The surface this binder covers is a mostly helical patch, where exposed leucine, phenylalanine and tyrosine side chains lie among aspartates and glutamates. It belongs to TsaE, a tRNA threonylcarbamoyladenosine biosynthesis protein from Alphaproteobacteria.

The target sequence: MKDELKIVLSSLKKTKLIANIFSKYSKKGLFISLYGALGTGKTTFADFLINSISKKKINVTSPTFSLVNIYQIEELRIWHYDLYRLDNKLEIFSLDFEEALDDMIIMEWPEIATEYLPNDRIEIKFEEDYRSKLNMKIYFQGNITFKNSIYERIKRIN

The starting design, an 81-residue minibinder: MILKVKIGDYIVEVDKSYFLKNVHREEDIRKNKVVLQLEPGLFAKTTLMLDEDGNLYFELKLIEKKDGKVRVIATKEVPVQ

This is the structural model for those sequences.
Amino acid sequence: MKDELKIVLSSLKKTKLIANIFSKYSKKGLFISLYGALGTGKTTFADFLINSISKKKINVTSPTFSLVNIYQIEELRIWHYDLYRLDNKLEIFSLDFEEALDDMIIMEWPEIATEYLPNDRIEIKFEEDYRSKLNMKIYFQGNITFKNSIYERIKRIN
Amino acid sequence: MILKVKIGDYIVEVDKSYFLKNVHREEDIRKNKVVLQLEPGLFAKTTLMLDEDGNLYFELKLIEKKDGKVRVIATKEVPVQ
Repeated sequence: MKDELKIVLSSLKKTKLIANIFSKYSKKGLFISLYGALGTGKTTFADFLINSISKKKINVTSPTFSLVNIYQIEELRIWHYDLYRLDNKLEIFSLDFEEALDDMIIMEWPEIATEYLPNDRIEIKFEEDYRSKLNMKIYFQGNITFKNSIYERIKRIN
Repeated sequence: MILKVKIGDYIVEVDKSYFLKNVHREEDIRKNKVVLQLEPGLFAKTTLMLDEDGNLYFELKLIEKKDGKVRVIATKEVPVQ
């Protein structure tokens, strides 16, 4: 059974609170994939998450054209990918994906690289429901040991 | 001009002319990369590098996707010259 947590995104404040929860579990090896159409808040969530991990303000820019931006926060390196413009899945290795897997990854538009994604990952899908309300759906793939702690914290926001 | 490099159990061909014609500035060196699929789930990445003494070399990595994991299984450095 696929583990799913659905959250209605009623405000940017709520998106920021959720990103702050995820920041508590940041570590080497954490992989978060972000799915959803243009303008659904993927980069905004990544910005909130990266800045929630950092004690200092970081200018997080969309990696749509650079394909990857790298942030060093103390001993943690975070690779922020956007694969929307990627034409060939092998190009991910030209973006040093094999090195990034030893660090923390936030990946927008991961679809072209699906076969290379780690089994242990967090998937976050941004979508509109049938009433045109924005939603965040969170899926924990493989062995995510802190999954229940995240569930409990997110339920307190709802 | 093709350089043949043994890495693991494989011979990887590196086109030196391709790498060198795409470098116009020192800052471009490490961005110059070629990725080849050798077999399903096995890739060779060649990167043009510059050492501390100013010598150009190639870094080759064998990258394997197996059992749901991507990892580097071999690395080799060879002079460009």

The binder lays its β-strands across the patch. Its Val35, Phe43, Ile63 and Val70 gather around the target's Phe93, while its Lys33, Lys45 and Lys61 pair with nearby acids. All structures and binding effects here are computed rather than measured, so they may be mistaken. Each mutant is made from, and compared with, the working design, meaning the best one so far.

The first mutant changes the binder's Leu36 to Val, Leu42 to Met, Lys61 to Leu and Val70 to Ile, a set predicted to benefit binding. On strand 6, Val70 already touches the target's Phe93, Leu101 and Tyr116, and isoleucine, one carbon larger, also reaches its Phe97 and Glu98. On strand 5, Leu61 gives up the lysine's salt bridges to target Glu98 and Glu99. Positions 36 and 42 make no lasting contact. Fuller packing at 70 may outweigh the lost charge pairs, though no edit is tested alone. All four carry forward.

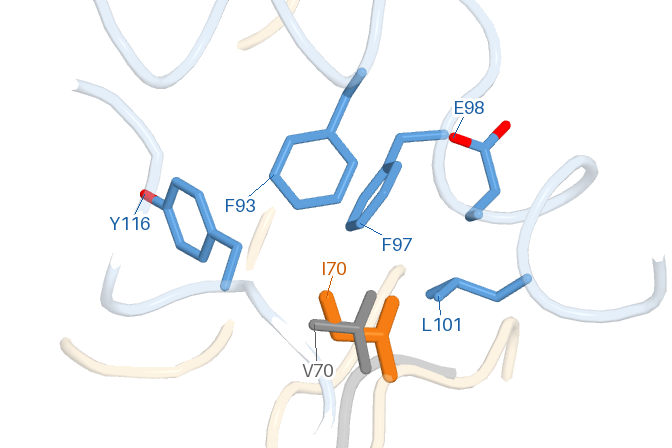
Val70 to Ile beside target Phe93, Phe97, Glu98, Leu101 and Tyr116, with the old side chain gray, the new one orange and the target's residues blue. Each close-up shows one of several predicted models, with close polar atoms joined by dashes; the discussion ignores those that don't recur across predictions.

Next come Val35 to Phe, Gln37 to Phe and Lys45 to Val, and the predicted effect is strongly unfavorable. The mutant has no reliable placement on the target, so the old contacts are our only guide. Lys45, on strand 4, hydrogen-bonds to the backbone of target Phe93 and pairs with target Asp96 and Glu98, and a valine side chain can do neither. A ring at 35 may also crowd the target's Phe93, while Gln37 only grazes its Leu90.

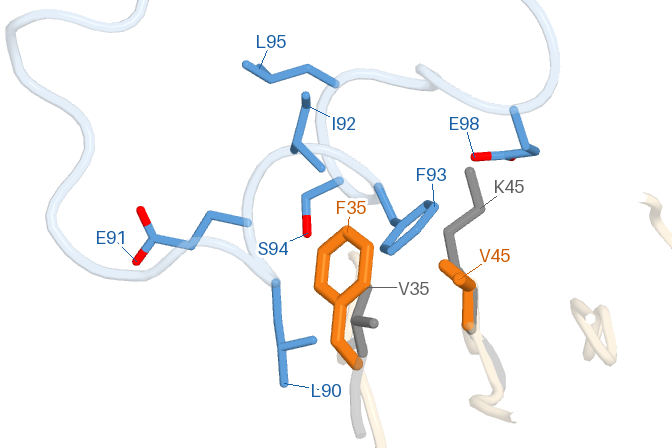
Val35 to Phe and Lys45 to Val, laid onto the working design's pose near target Leu90, Phe93 and Glu98.

Changing Lys33 to Phe and Phe43 to Leu sharply decreases the binder's predicted affinity. Phe33 still rests against target Ser94 but cannot keep the salt bridge to target Asp96. On strand 4, Leu43 holds on to the target's Phe93 and Tyr116 but loses its Leu90, suggesting that it takes a broad ring to span these side chains. The binder's Ile70 also slips away from target Glu98.

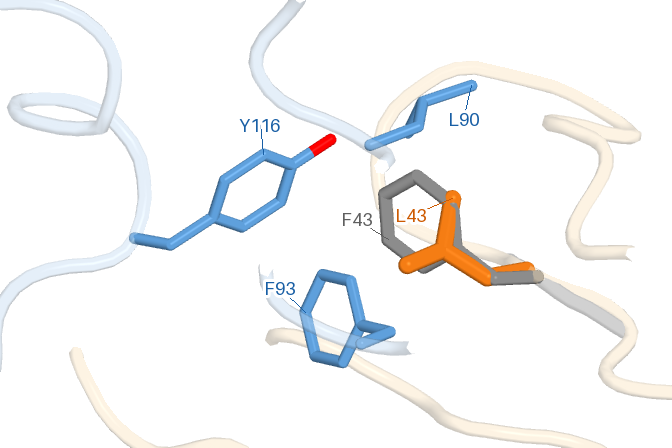
Phe43 to Leu with target Leu90, Phe93 and Tyr116.

Think of Phe43 to Gln, Ile63 to Leu and Ile70 to Arg as a major downgrade to predicted binding. No convincing complex emerges. All three original side chains touch the target's Phe93, and two become polar or charged. Burying such groups strips away their water, a cost that this greasy part of the target probably cannot repay with hydrogen bonds.

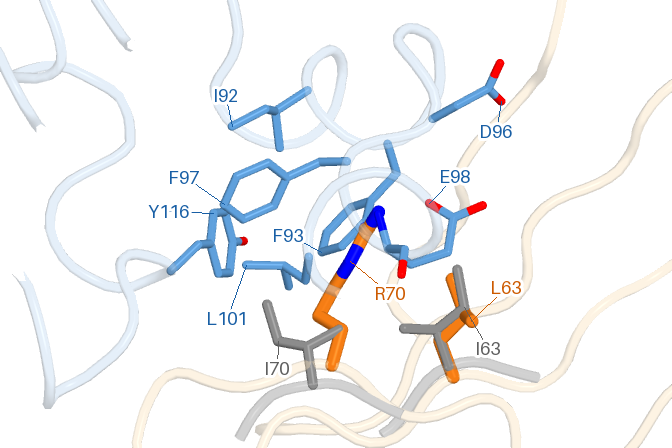
Ile70 to Arg and Ile63 to Leu, overlaid on the working pose by target Phe93, Glu98, Leu101 and Tyr116.

Here's the takeaway for Val36 to Ser with Ile63 to Gln: modelled binding deteriorates badly, and the binder's position becomes uncertain. Ile63, on strand 5, lies against target Phe93 and Glu98, and a flexible amide is likely a poor substitute beside the ring. Val36 has no regular partner on the target, but serine favors strands less than valine does and could loosen the binder's own sheet.

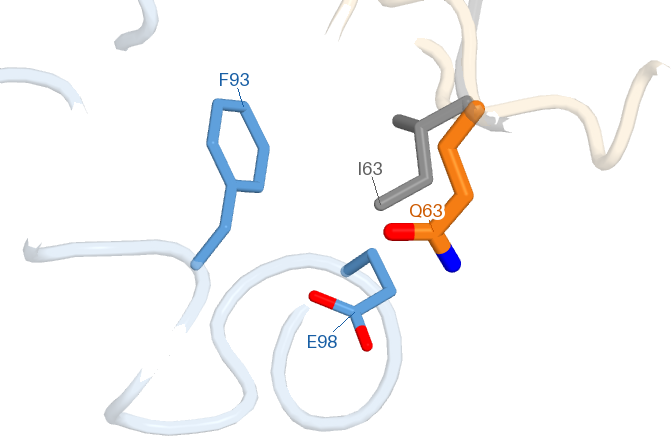
Ile63 to Gln, placed in the working pose beside target Phe93 and Glu98.

After Lys33 to Ser, Leu61 to Ile and Asp67 to Glu, computed affinity turns out higher. On strand 3, Ser33 trades the salt bridge with target Asp96 for a hydrogen bond to target Ser94. Ile61 settles against target Glu98, which leucine only skimmed, and loop residue 67 brushes target Asn119 as before.

The binder's unedited Arg30 also joins in, touching the target's Leu67 and Glu91 and forming a salt bridge with its Asp87. Perhaps a smaller residue at 33 lets that loop approach, but the credit cannot be divided among the edits. This becomes the working design.

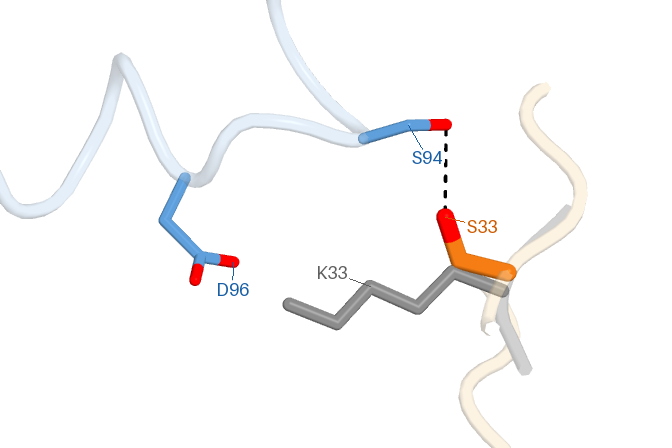
Lys33 to Ser with target Ser94 and Asp96.

Val35 to Asp with Gly68 to Ala is expected to be highly detrimental to binding, and gives no dependable pose. Val35, on strand 3, now nestles against target Leu90 and Phe93, so aspartate would bury a negative charge at an oily spot on an already acidic surface. Gly68 hardly meets target Asn119, though its loop may need glycine's flexibility.

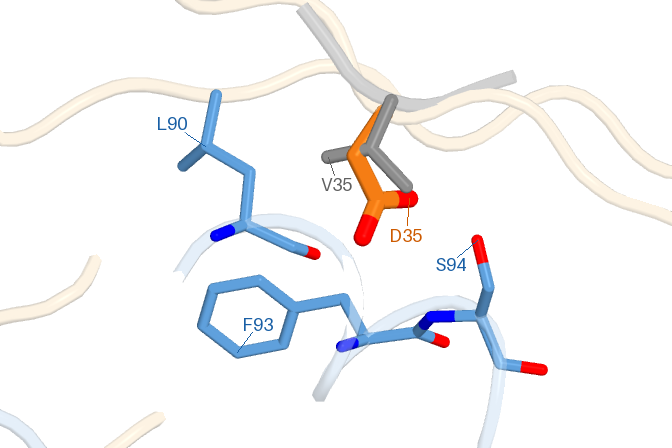
Val35 to Asp, superimposed on the working pose near target Leu90, Phe93 and Ser94.

For Ile29 to Val with Phe43 to Asp, the computed effect on binding is very unfavorable, with no clear docking arrangement. Loop residue Ile29 has only glancing contact with target Ser66, Ser94 and Leu95, and valine is a modest trim. The likelier cause is position 43, where a short, charged group replaces the ring that spans target Leu90, Phe93 and Tyr116.

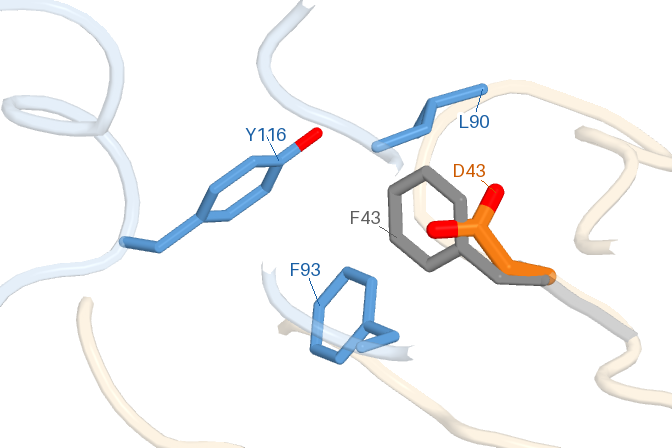
Phe43 to Asp, set in the working pose among target Leu90, Phe93 and Tyr116.

Switching Lys45 to Pro and Val72 to Glu greatly lowers predicted affinity and leaves the complex unresolved. Proline cannot supply the lysine's hydrogen bond or its salt bridges to target Asp96 and Glu98, and it tends to disrupt strands. Val72, on strand 6, leans on that same Glu98, so a glutamate here would probably be repelled.

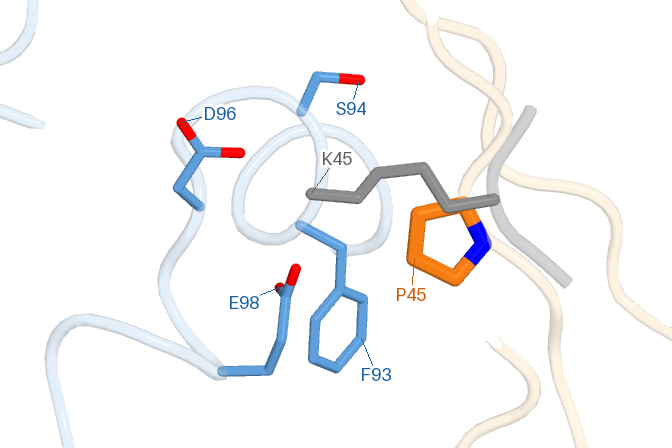
Lys45 to Pro, laid onto the working pose by target Phe93, Asp96 and Glu98.

Consider Arg30 to Gln, Lys45 to Ile and Glu67 to Leu a steep step down in modelled binding, without a trustworthy pose. In the working design, Arg30 hydrogen-bonds to the backbone of target Arg85 and pairs with target Asp87 and Glu91. Removing its charge along with that of Lys45 plausibly leaves both acidic areas without a partner. Glu67 has little contact to lose, just a faint touch on target Asn119.

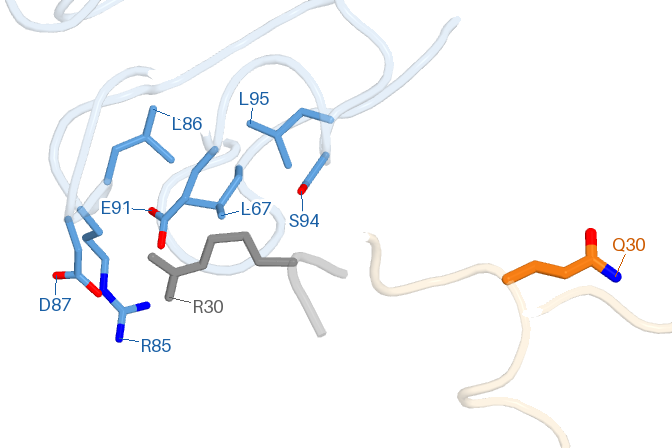
Arg30 to Gln, overlaid on the working pose near target Leu67, Arg85, Asp87 and Glu91.

The upshot of Arg30 to Ala with Ser33 to Trp is that predicted binding falls a long way. The binder finds no definite seat, even with Lys45 intact. Alanine lacks the reach and charge to engage target Asp87 and Glu91, while tryptophan puts a bulky ring where a small hydroxyl bonds to target Ser94. Either change could be responsible.

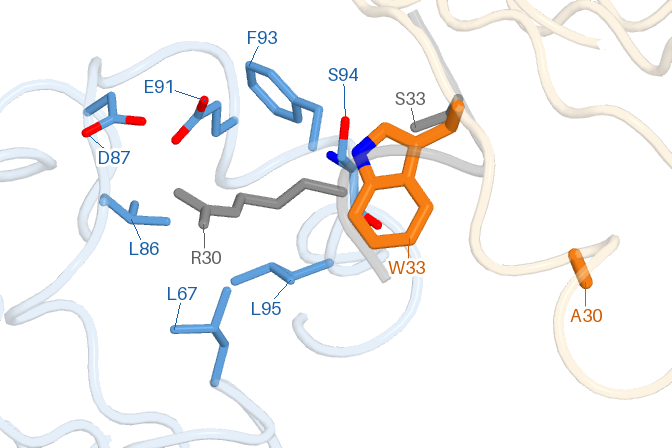
Arg30 to Ala and Ser33 to Trp, placed in the working pose by target Asp87, Glu91 and Ser94.

Following Ile29 to His, Val35 to Ser, Ile63 to Asn and Val72 to His, expected affinity comes out far lower, and the bound geometry is unclear. Between them, Val35, Ile63 and Val72 cover the target's Leu90, Phe93 and Glu98, while Ile29 sits at the fringe. All four are branched, nonpolar residues, so polar replacements probably erode the packing and may weaken the sheet too.

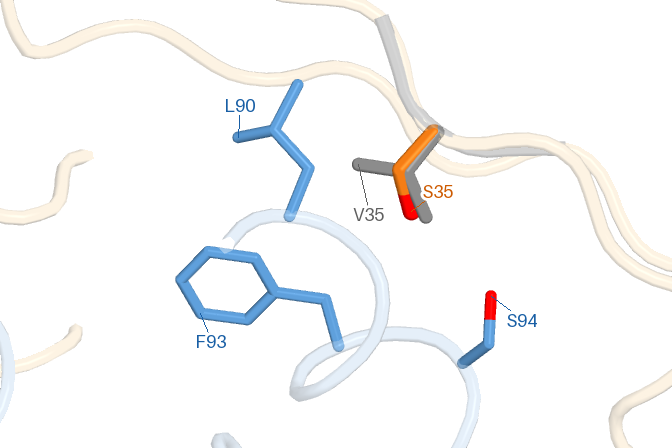
Val35 to Ser, superimposed on the working pose beside target Leu90, Phe93 and Ser94.

Ile29 to Thr, Gln37 to Leu and Ile63 to Leu together are predicted to harm binding severely. Positions 29 and 37 lose their faint contacts, yet Leu63 still meets target Phe93 and Glu98. Nearby, the binder's Ile61 and Val72 both let go of Glu98, although its Lys65 gains a hydrogen bond to the backbone of target Glu115. Leucine branches farther from the backbone than isoleucine, which might shift how the sheet sits, but the contacts only partly explain so large a drop.

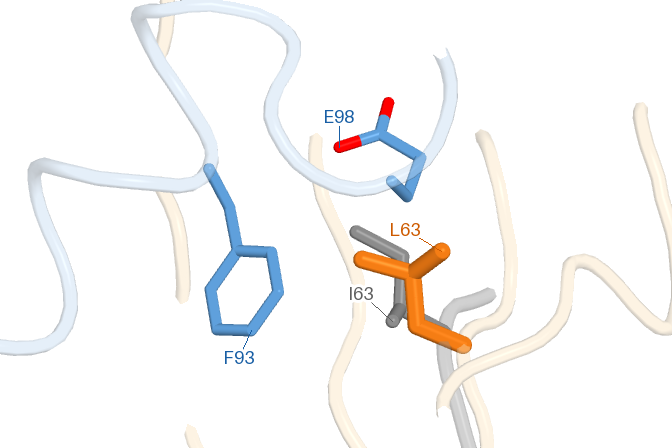
Ile63 to Leu with target Phe93 and Glu98.

With Gln37 to Glu and Glu59 to Arg, the predicted effect on binding is favorable. The contacts do not explain it: position 37 on strand 3 just grazes target Leu90 either way, and position 59 on strand 5 has no persistent contact before or after. Longer-range electrostatics or an effect within the binder is possible. Both edits enter the working design.

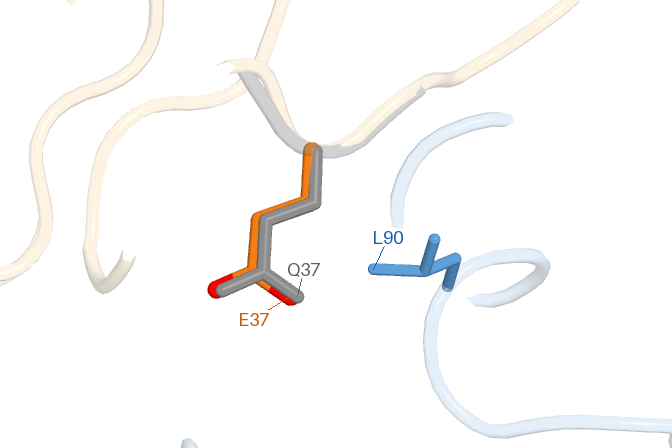
Gln37 to Glu with target Leu90.

Changing Asp28 to Arg, Phe43 to Leu, Lys45 to Leu and Lys65 to Met cuts computed affinity heavily, and no credible pose remains. Loop residue Asp28 scarcely reaches target Leu67, and methionine could plausibly mimic the way Lys65 lies along target Tyr116. Suspicion therefore falls on strand 4, which loses both its ring against target Phe93 and its charge beside target Asp96 and Glu98.

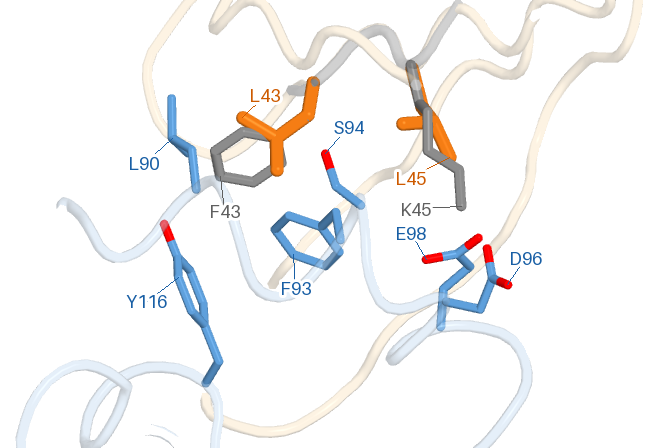
Lys45 to Leu and Phe43 to Leu, set in the working pose near target Phe93, Asp96, Glu98 and Tyr116.

Think of Ile63 to Tyr with Val72 to Ile as a large downgrade in predicted binding, again with no settled placement. Both original residues touch target Glu98, and Ile63 also meets target Phe93. Each edit adds bulk, so the pair may overfill a space that is already snug.

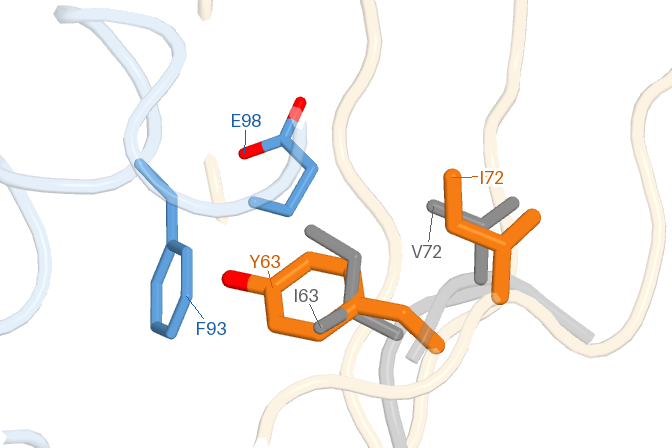
Val72 to Ile and Ile63 to Tyr, laid onto the working pose beside target Phe93 and Glu98.

The best design overall is the one that adds Gln37 to Glu and Glu59 to Arg, and it is predicted to bind far better than the start, with a confidently modelled interface. It also carries Ser33, Val36, Met42, Ile61, Glu67 and Ile70 from earlier mutants.

Its sequence: MILKVKIGDYIVEVDKSYFLKNVHREEDIRKNSVVVELEPGMFAKTTLMLDEDGNLYFRLILIEKKEGKIRVIATKEVPVQ

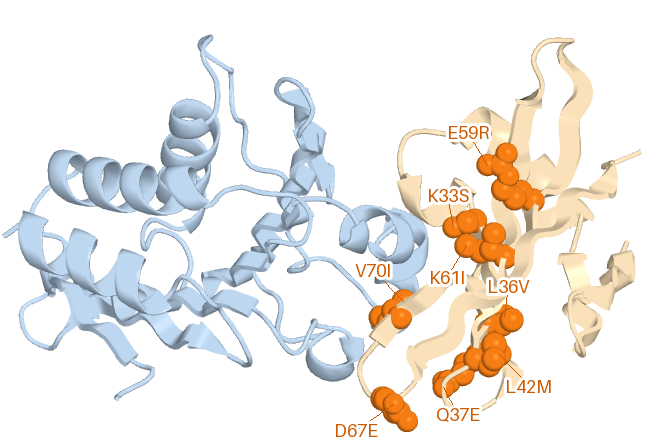
The whole final complex, with the target pale blue, the binder pale orange and side chains that differ from the start as orange spheres.

So what does this target want? The predictions favor a closely fitted nonpolar cradle for its Phe93 and the neighboring Leu90, Leu101 and Tyr116. On the binder, that means a compact valine at 35, an aromatic ring at 43 and isoleucines at 63 and 70. Branched Ile61 and Val72 extend the packing over target Glu98, and Lys65 lies along target Tyr116.

Around that center, the predictions favor positive charge in specific places: binder Lys45 for target Asp96 and Glu98, and binder Arg30 for target Asp87 and Glu91, each also bonding to the target's backbone. Not every salt bridge needs keeping, since the best design does without the lysines at 33 and 61 and uses a small hydrogen-bonding serine at 33.

Because the edits come in groups, the lesson for any one position is an inference. Still, the predictions consistently disfavor mutants that put polar or charged groups in the cradle, shrink the ring at 43, add bulky rings at 33, 35 or 63, or remove the positive charge at 30 or 45.